Side-chain replacements in a minibinder directed against a SnoaL-like protein

The target was a SnoaL-like domain-containing protein from Paenibacillus, possibly one domain of it. The site ran from its N-terminal tail along a helix to neighbouring loops and strands. No experiments were used, and all structures and binding effects were computational predictions.

Target sequence: MIHVVSEKIAALAAAYNAVWNEPDAGLRRKAIEDLWTEAAIHCTDTREEKGHDAIEARIVEAFDKFVDKGSYTFEPLNNVSHHHGVIRLGWVMVPSGGGKTLGAGTVFILLSEDGRIARDYQFTDEV

Starting sequence of the 92-residue binder: MRRYRVELRAEYKDLNTGREVEVEAEFEVEIEDDPPPGYEVRGVIEVDGRRYPYRLYPSEDRAAVVIFVPYKNKRGKDRPRQVLARARLRRL

Predicted starting complex, target first:
Amino acid sequence: MIHVVSEKIAALAAAYNAVWNEPDAGLRRKAIEDLWTEAAIHCTDTREEKGHDAIEARIVEAFDKFVDKGSYTFEPLNNVSHHHGVIRLGWVMVPSGGGKTLGAGTVFILLSEDGRIARDYQFTDEV
Amino acid sequence: MRRYRVELRAEYKDLNTGREVEVEAEFEVEIEDDPPPGYEVRGVIEVDGRRYPYRLYPSEDRAAVVIFVPYKNKRGKDRPRQVLARARLRRL
């Protein structure tokens, strides 16, 4: 009947997106620990970050460069889906006040049995 | 489209004042009868004199809701923060 993902999956996707925009170090770290398993691996085409400390460092790097200094925000797209323990979601990078999309990508999130992220893979898409 | 009553309760830390802020609101939205994956409803609510843009992701009688809360960074620039909340949906 309804196509949308469960409320729990939608909440996880939103929390994942929000962590990349979180300016408070304490709240960011707690979000990371709530979202990723202790042994989780976060991947991009050039990076493989293992565990909470490395994932935090990657998120801080992106936040500092794009959100804080760059005046952008990472926003989710209307395309979250989930099956067989894998979430797909899209994101865009837009100016903080709104406006034209300046970057885009897709993330595949592999969930552990406890519902936290075991692995995630970020891909950059053309805009 | 059908109308739903949204019962939202959220909390966030106001990073400029250090205070915990509670956001409690009831409002109405229209939701498509058979929404596609990733369907969202966008709007704005005003609670206790503060405007909160939101994005709502419905699922049956619940919704994940992202609200955008006020924040000015160290350079004085507005950088609204995304805060996750959950809501109940009741069909009208």

Each step made one replacement in the parent sequence, the best design up to that point.

Step 1. Arginine was put in place of binder Pro36, a loop residue that grazed target His3 and Val4. Versus the parent sequence, the variant was predicted to bind worse. It could not be placed reliably on the target, so no contacts explained the decline.

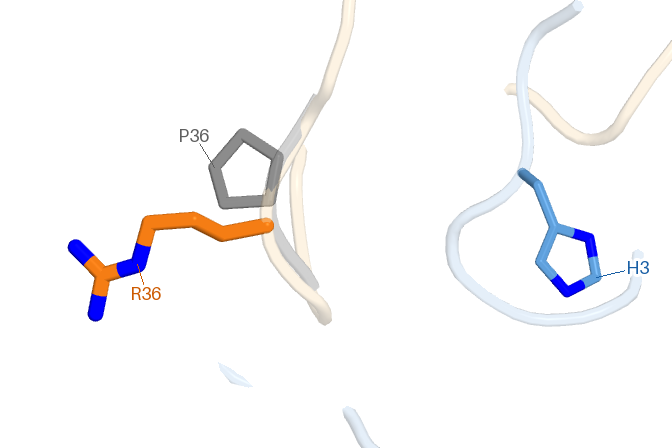
Arginine (orange) in place of binder Pro36 (gray), with target His3 (blue). Each close-up shows one of several predicted models, with close polar atoms joined by dashes; a bond that most other predictions lack is treated as absent in the text.

Step 2. Lysine took the place of binder Arg81, a strand residue that formed a salt bridge with target Glu22 and lay against Pro23. This was predicted to leave a poorer binder, whose position was uncertain. Charge alone may not have sufficed without arginine's reach and broad guanidinium group.

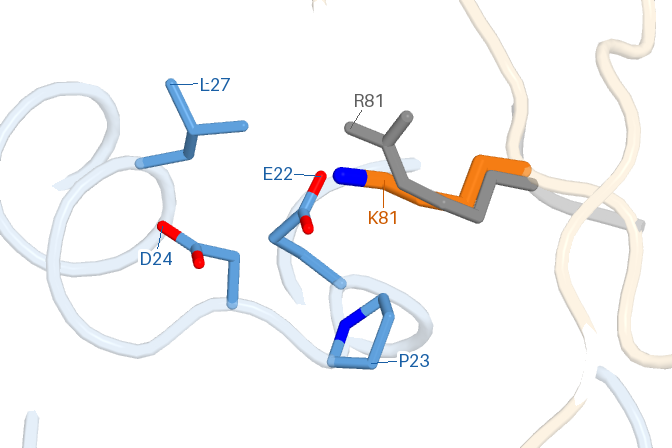
Lysine in place of Arg81, overlaid on the parent's pose, with target Glu22, Pro23, Asp24 and Leu27.

Step 3. Histidine replaced binder Gln82, a strand residue hydrogen-bonded to target Asn17 and the backbone of Phe74. The variant was a weaker predicted binder than the parent sequence. No dependable binding mode emerged; a rigid ring perhaps could not reproduce the flexible amide's bonds.

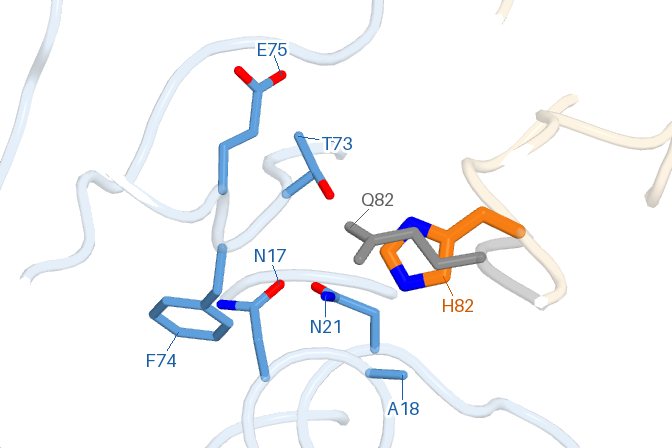
Histidine in place of Gln82, with target Asn17, Ala18, Asn21 and Thr73 to Glu75.

Step 4. Tyrosine was put in place of binder Ser59, a strand residue that rested against target Ser6 and Glu7 and hydrogen-bonded to the backbone of Val5 and Glu7. The complex was expected to form less readily. Its geometry was unresolved, but the ring was plausibly too bulky for so close an approach.

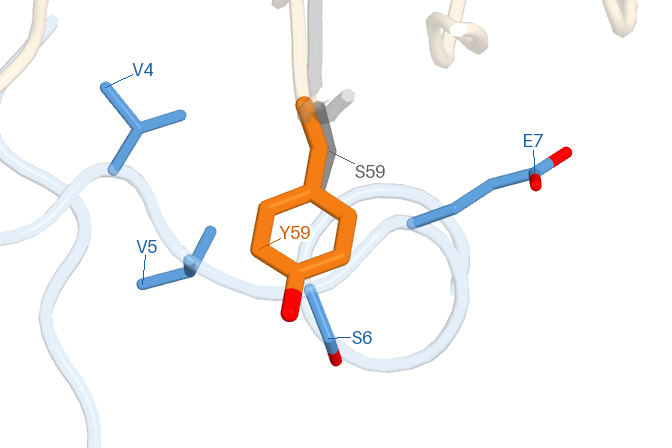
Tyrosine in place of Ser59, with target Val4 to Glu7.

Step 5. Methionine replaced binder Leu15, which lay in a loop against target Pro23 and Asp24. The computed effect on binding was unfavorable. Without a trustworthy model of the complex, the cost of this conservative change went unexplained.

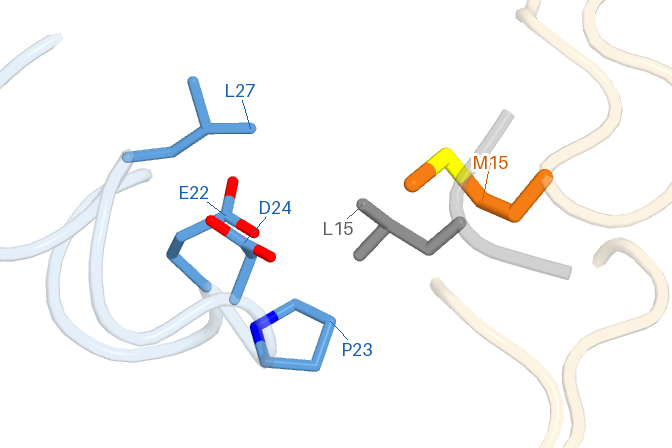
Methionine in place of Leu15, with target Glu22, Pro23, Asp24 and Leu27.

Step 6. Glutamate took the place of binder Asp34, a loop residue in faint contact with target Met1 and His3. Versus the parent sequence, the variant was predicted to bind worse. Its placement was doubtful, and the contacts did not show why one extra methylene mattered.

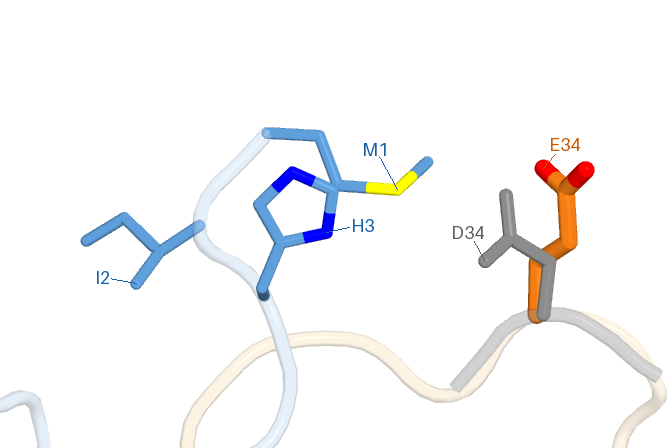
Glutamate in place of Asp34, with target Met1, Ile2 and His3.

Step 7. Leucine was put in place of binder Gly38, a loop residue that skimmed target Asn78, Asn79 and Val80. This was predicted to leave a far better binder, which became the parent sequence. Leu38 settled against target Val5, Asn78 and Val80, and its backbone hydrogen-bonded to Asn78. It probably covered nonpolar surface that glycine had left bare, outweighing contacts lost by binder Leu15, Pro35 and Glu40.

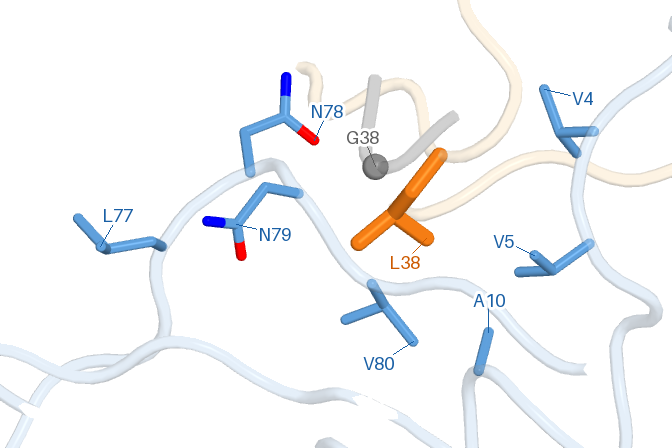
Leucine in place of Gly38, with target Val4, Val5, Ala10 and Leu77 to Val80.

Step 8. Proline replaced binder Ser59, which still lay against target Ser6 and Glu7 and bonded to the Val5 backbone. The variant was a far weaker predicted binder than the parent sequence and had no reliable placement. Proline lacks both a hydroxyl and a backbone NH; like tyrosine, it probably disturbed a close polar fit.

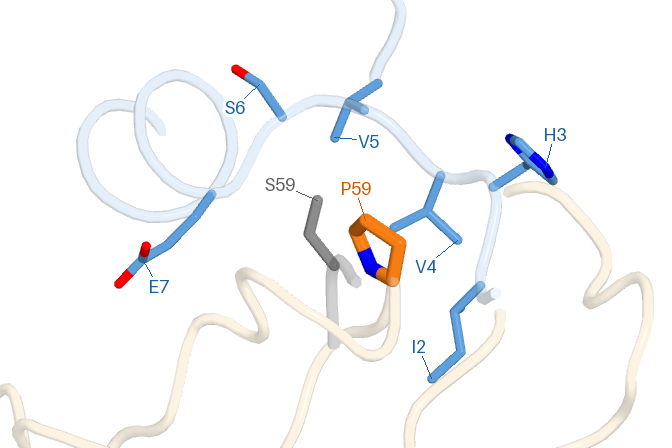
Proline in place of Ser59, overlaid on the parent's pose, with target Ile2 to Glu7.

Step 9. Tyrosine took the place of binder Lys74, a loop residue forming a salt bridge with target Asp68. The complex was expected to form far less readily. Its arrangement was uncertain, although removing a positive charge beside the aspartate was a plausible cause.

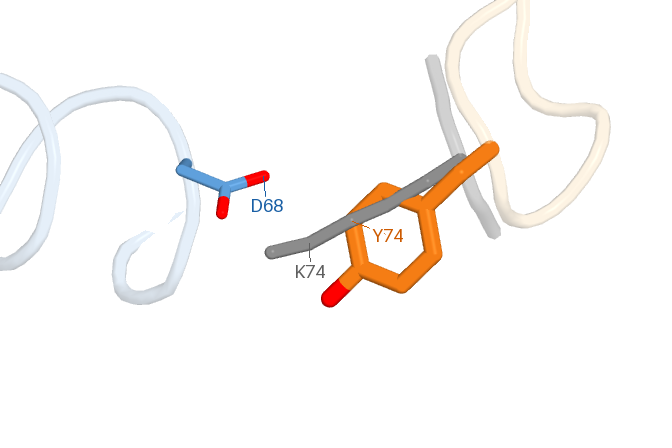
Tyrosine in place of Lys74, with target Asp68.

Step 10. Threonine was put in place of binder Gln82, which now rested on target Ala18. The computed effect on binding was strongly unfavorable. No credible docking resulted; in this parent, the shorter side chain may have removed needed contact with the target helix.

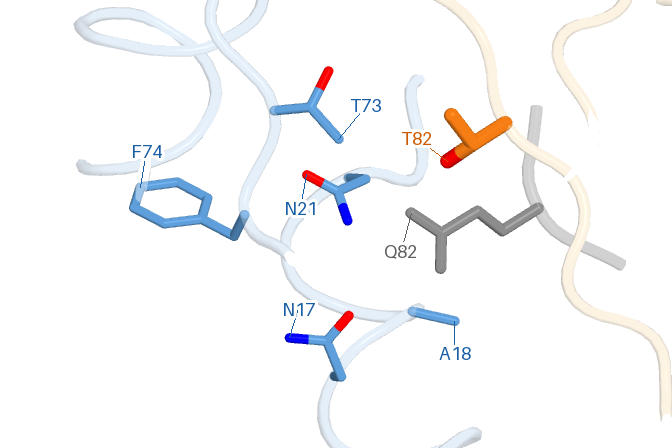
Threonine in place of Gln82, with target Asn17, Ala18, Asn21, Thr73 and Phe74.

Step 11. Isoleucine replaced binder Glu40, a loop residue that only brushed target Asn78. Versus the parent sequence, the variant was predicted to bind better, and it was carried forward with Leu38. Ile40 lay against target Pro76, and its backbone hydrogen-bonded to Asn78. Binder Arg42 gained a bond to the Pro76 backbone, and Arg55 reached Asn17 and Pro76, while Leu38, Ser59 and Ala64 each lost a contact. A nonpolar side chain probably suited the proline ring better than a carboxylate did.

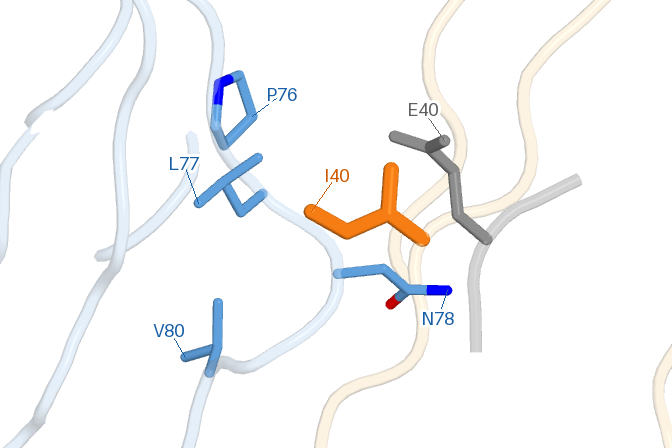
Isoleucine in place of Glu40, with target Pro76, Leu77, Asn78 and Val80.

Step 12. Threonine was again put in place of binder Gln82, which here touched target Ala18 and Asn21 and hydrogen-bonded to Thr73. Predicted binding was left about unchanged, and the parent sequence was retained. Thr82 made only marginal contact. Binder Tyr4 and Ile31 met target Ile2 and Tyr57 met Pro76, while Arg55 and Arg79 lost contacts. The interface anchored by Ile40 may have depended less on glutamine.

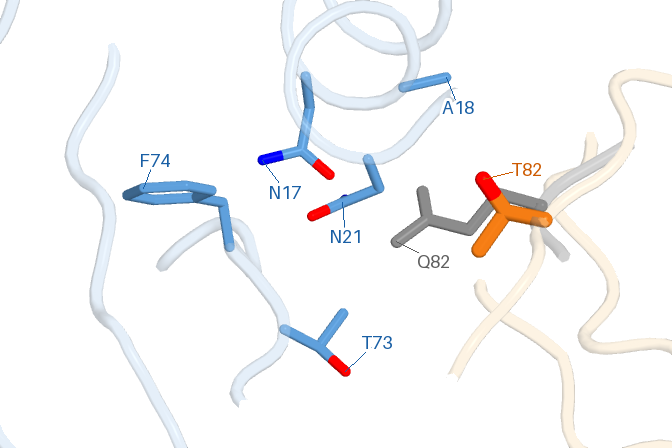
Threonine in place of Gln82, with target Asn17, Ala18, Asn21, Thr73 and Phe74.

Step 13. Methionine took the place of binder Arg81, still paired with target Glu22 and lying against Pro23. The variant was a far weaker predicted binder than the parent sequence. Met81 kept the Pro23 contact but lost the salt bridge, which a new contact between binder Arg75 and target Lys69 did not offset. Together with the lysine result, this suggested a preference for arginine itself.

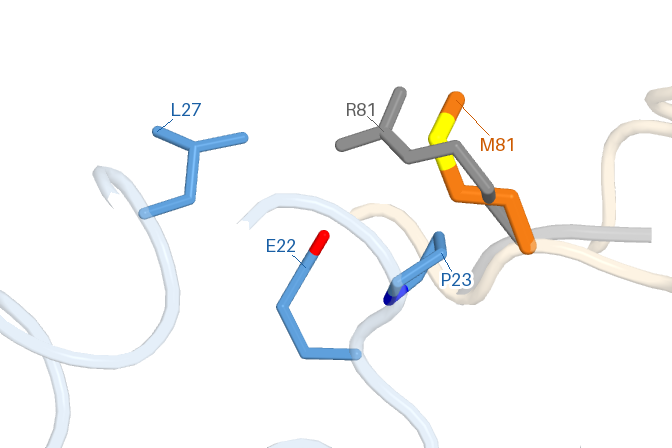
Methionine in place of Arg81, with target Glu22, Pro23 and Leu27.

Step 14. Tryptophan was put in place of binder Glu60, a loop residue that grazed target Val4. The complex was expected to form far less readily. Trp60 lay against target Met1 and binder Tyr57 reached Pro76, but Arg79 lost its hydrogen bonds to target Val67 and Ser71, and Arg81 its salt bridge to Glu22. The large ring may have shifted the binder at the expense of distant polar contacts.

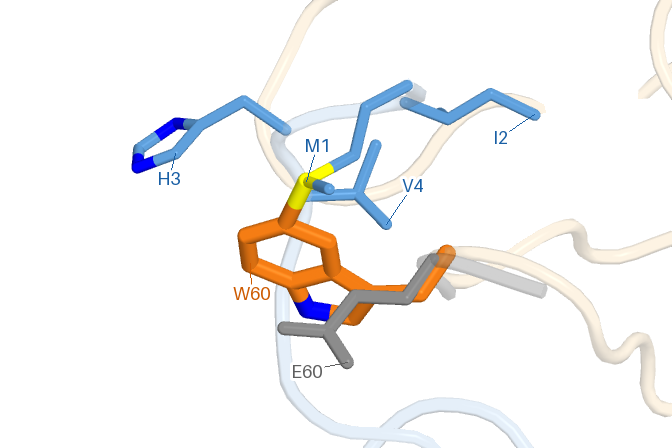
Tryptophan in place of Glu60, with target Met1 to Val4.

Step 15. Arginine was again put in place of binder Pro36, which now had no persistent target contact. The computed effect on binding was favorable, and the variant became the parent sequence. Arg36 scarcely reached target Val4, but binder Pro37 gained contact with Asn79, Leu38 formed a backbone-to-backbone hydrogen bond with Val80, and Arg75 met Lys69. Given step 1, the benefit was probably indirect: removing proline may have helped the loop settle only once it carried Leu38 and Ile40.

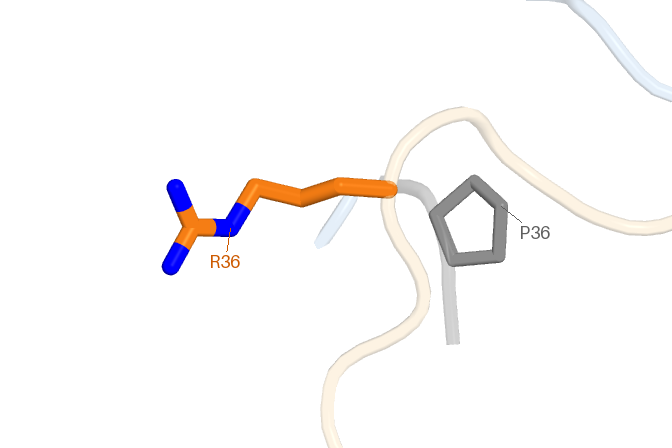
Arginine in place of Pro36, with no target residue near enough to be drawn.

Step 16. Valine replaced binder Tyr4, a strand residue lying against target Ile2. The variant was predicted to bind about as well as the parent sequence, which was retained. The Ile2 contact disappeared, as did those of binder Arg55 with target Asn17 and Pro76 and one Arg79 bond to Ser71. These contacts were apparently dispensable here.

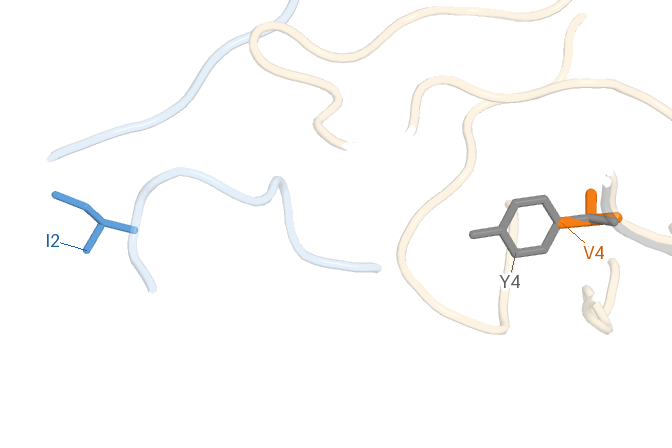
Valine in place of Tyr4, with target Ile2.

The best design came from step 15 and carried Arg36, Leu38 and Ile40. It had a confidently modelled interface and was predicted to bind far better than the starting design.

Final sequence: MRRYRVELRAEYKDLNTGREVEVEAEFEVEIEDDPRPLYIVRGVIEVDGRRYPYRLYPSEDRAAVVIFVPYKNKRGKDRPRQVLARARLRRL

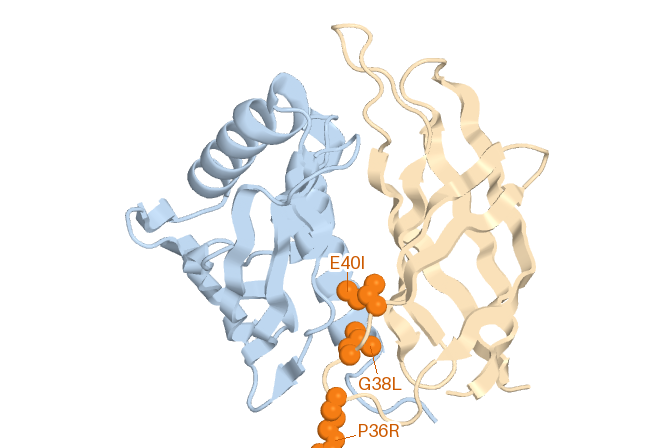
The final complex, with the target pale blue, the binder pale orange and the replaced side chains as orange spheres.

Overall, the predictions favored aliphatic side chains at binder positions 38 and 40, facing target Val4, Val80 and Pro76, supported by backbone hydrogen bonds to Asn78 and Val80. Arginine at position 36 was favored only with those two in place. They also favored keeping a small serine at 59 beside the target's N-terminal backbone, arginine at 81 against Glu22, and a positively charged loop, including Lys74, near Asp68.

The predictions disfavored tyrosine or proline at 59, tryptophan at 60, tyrosine at 74, and lysine or methionine at 81. Even conservative replacements at 15 and 34 fared worse in the starting design. Glutamine was the safest choice at 82, where tolerance of threonine depended on the parent sequence, whereas position 4 accepted a smaller side chain.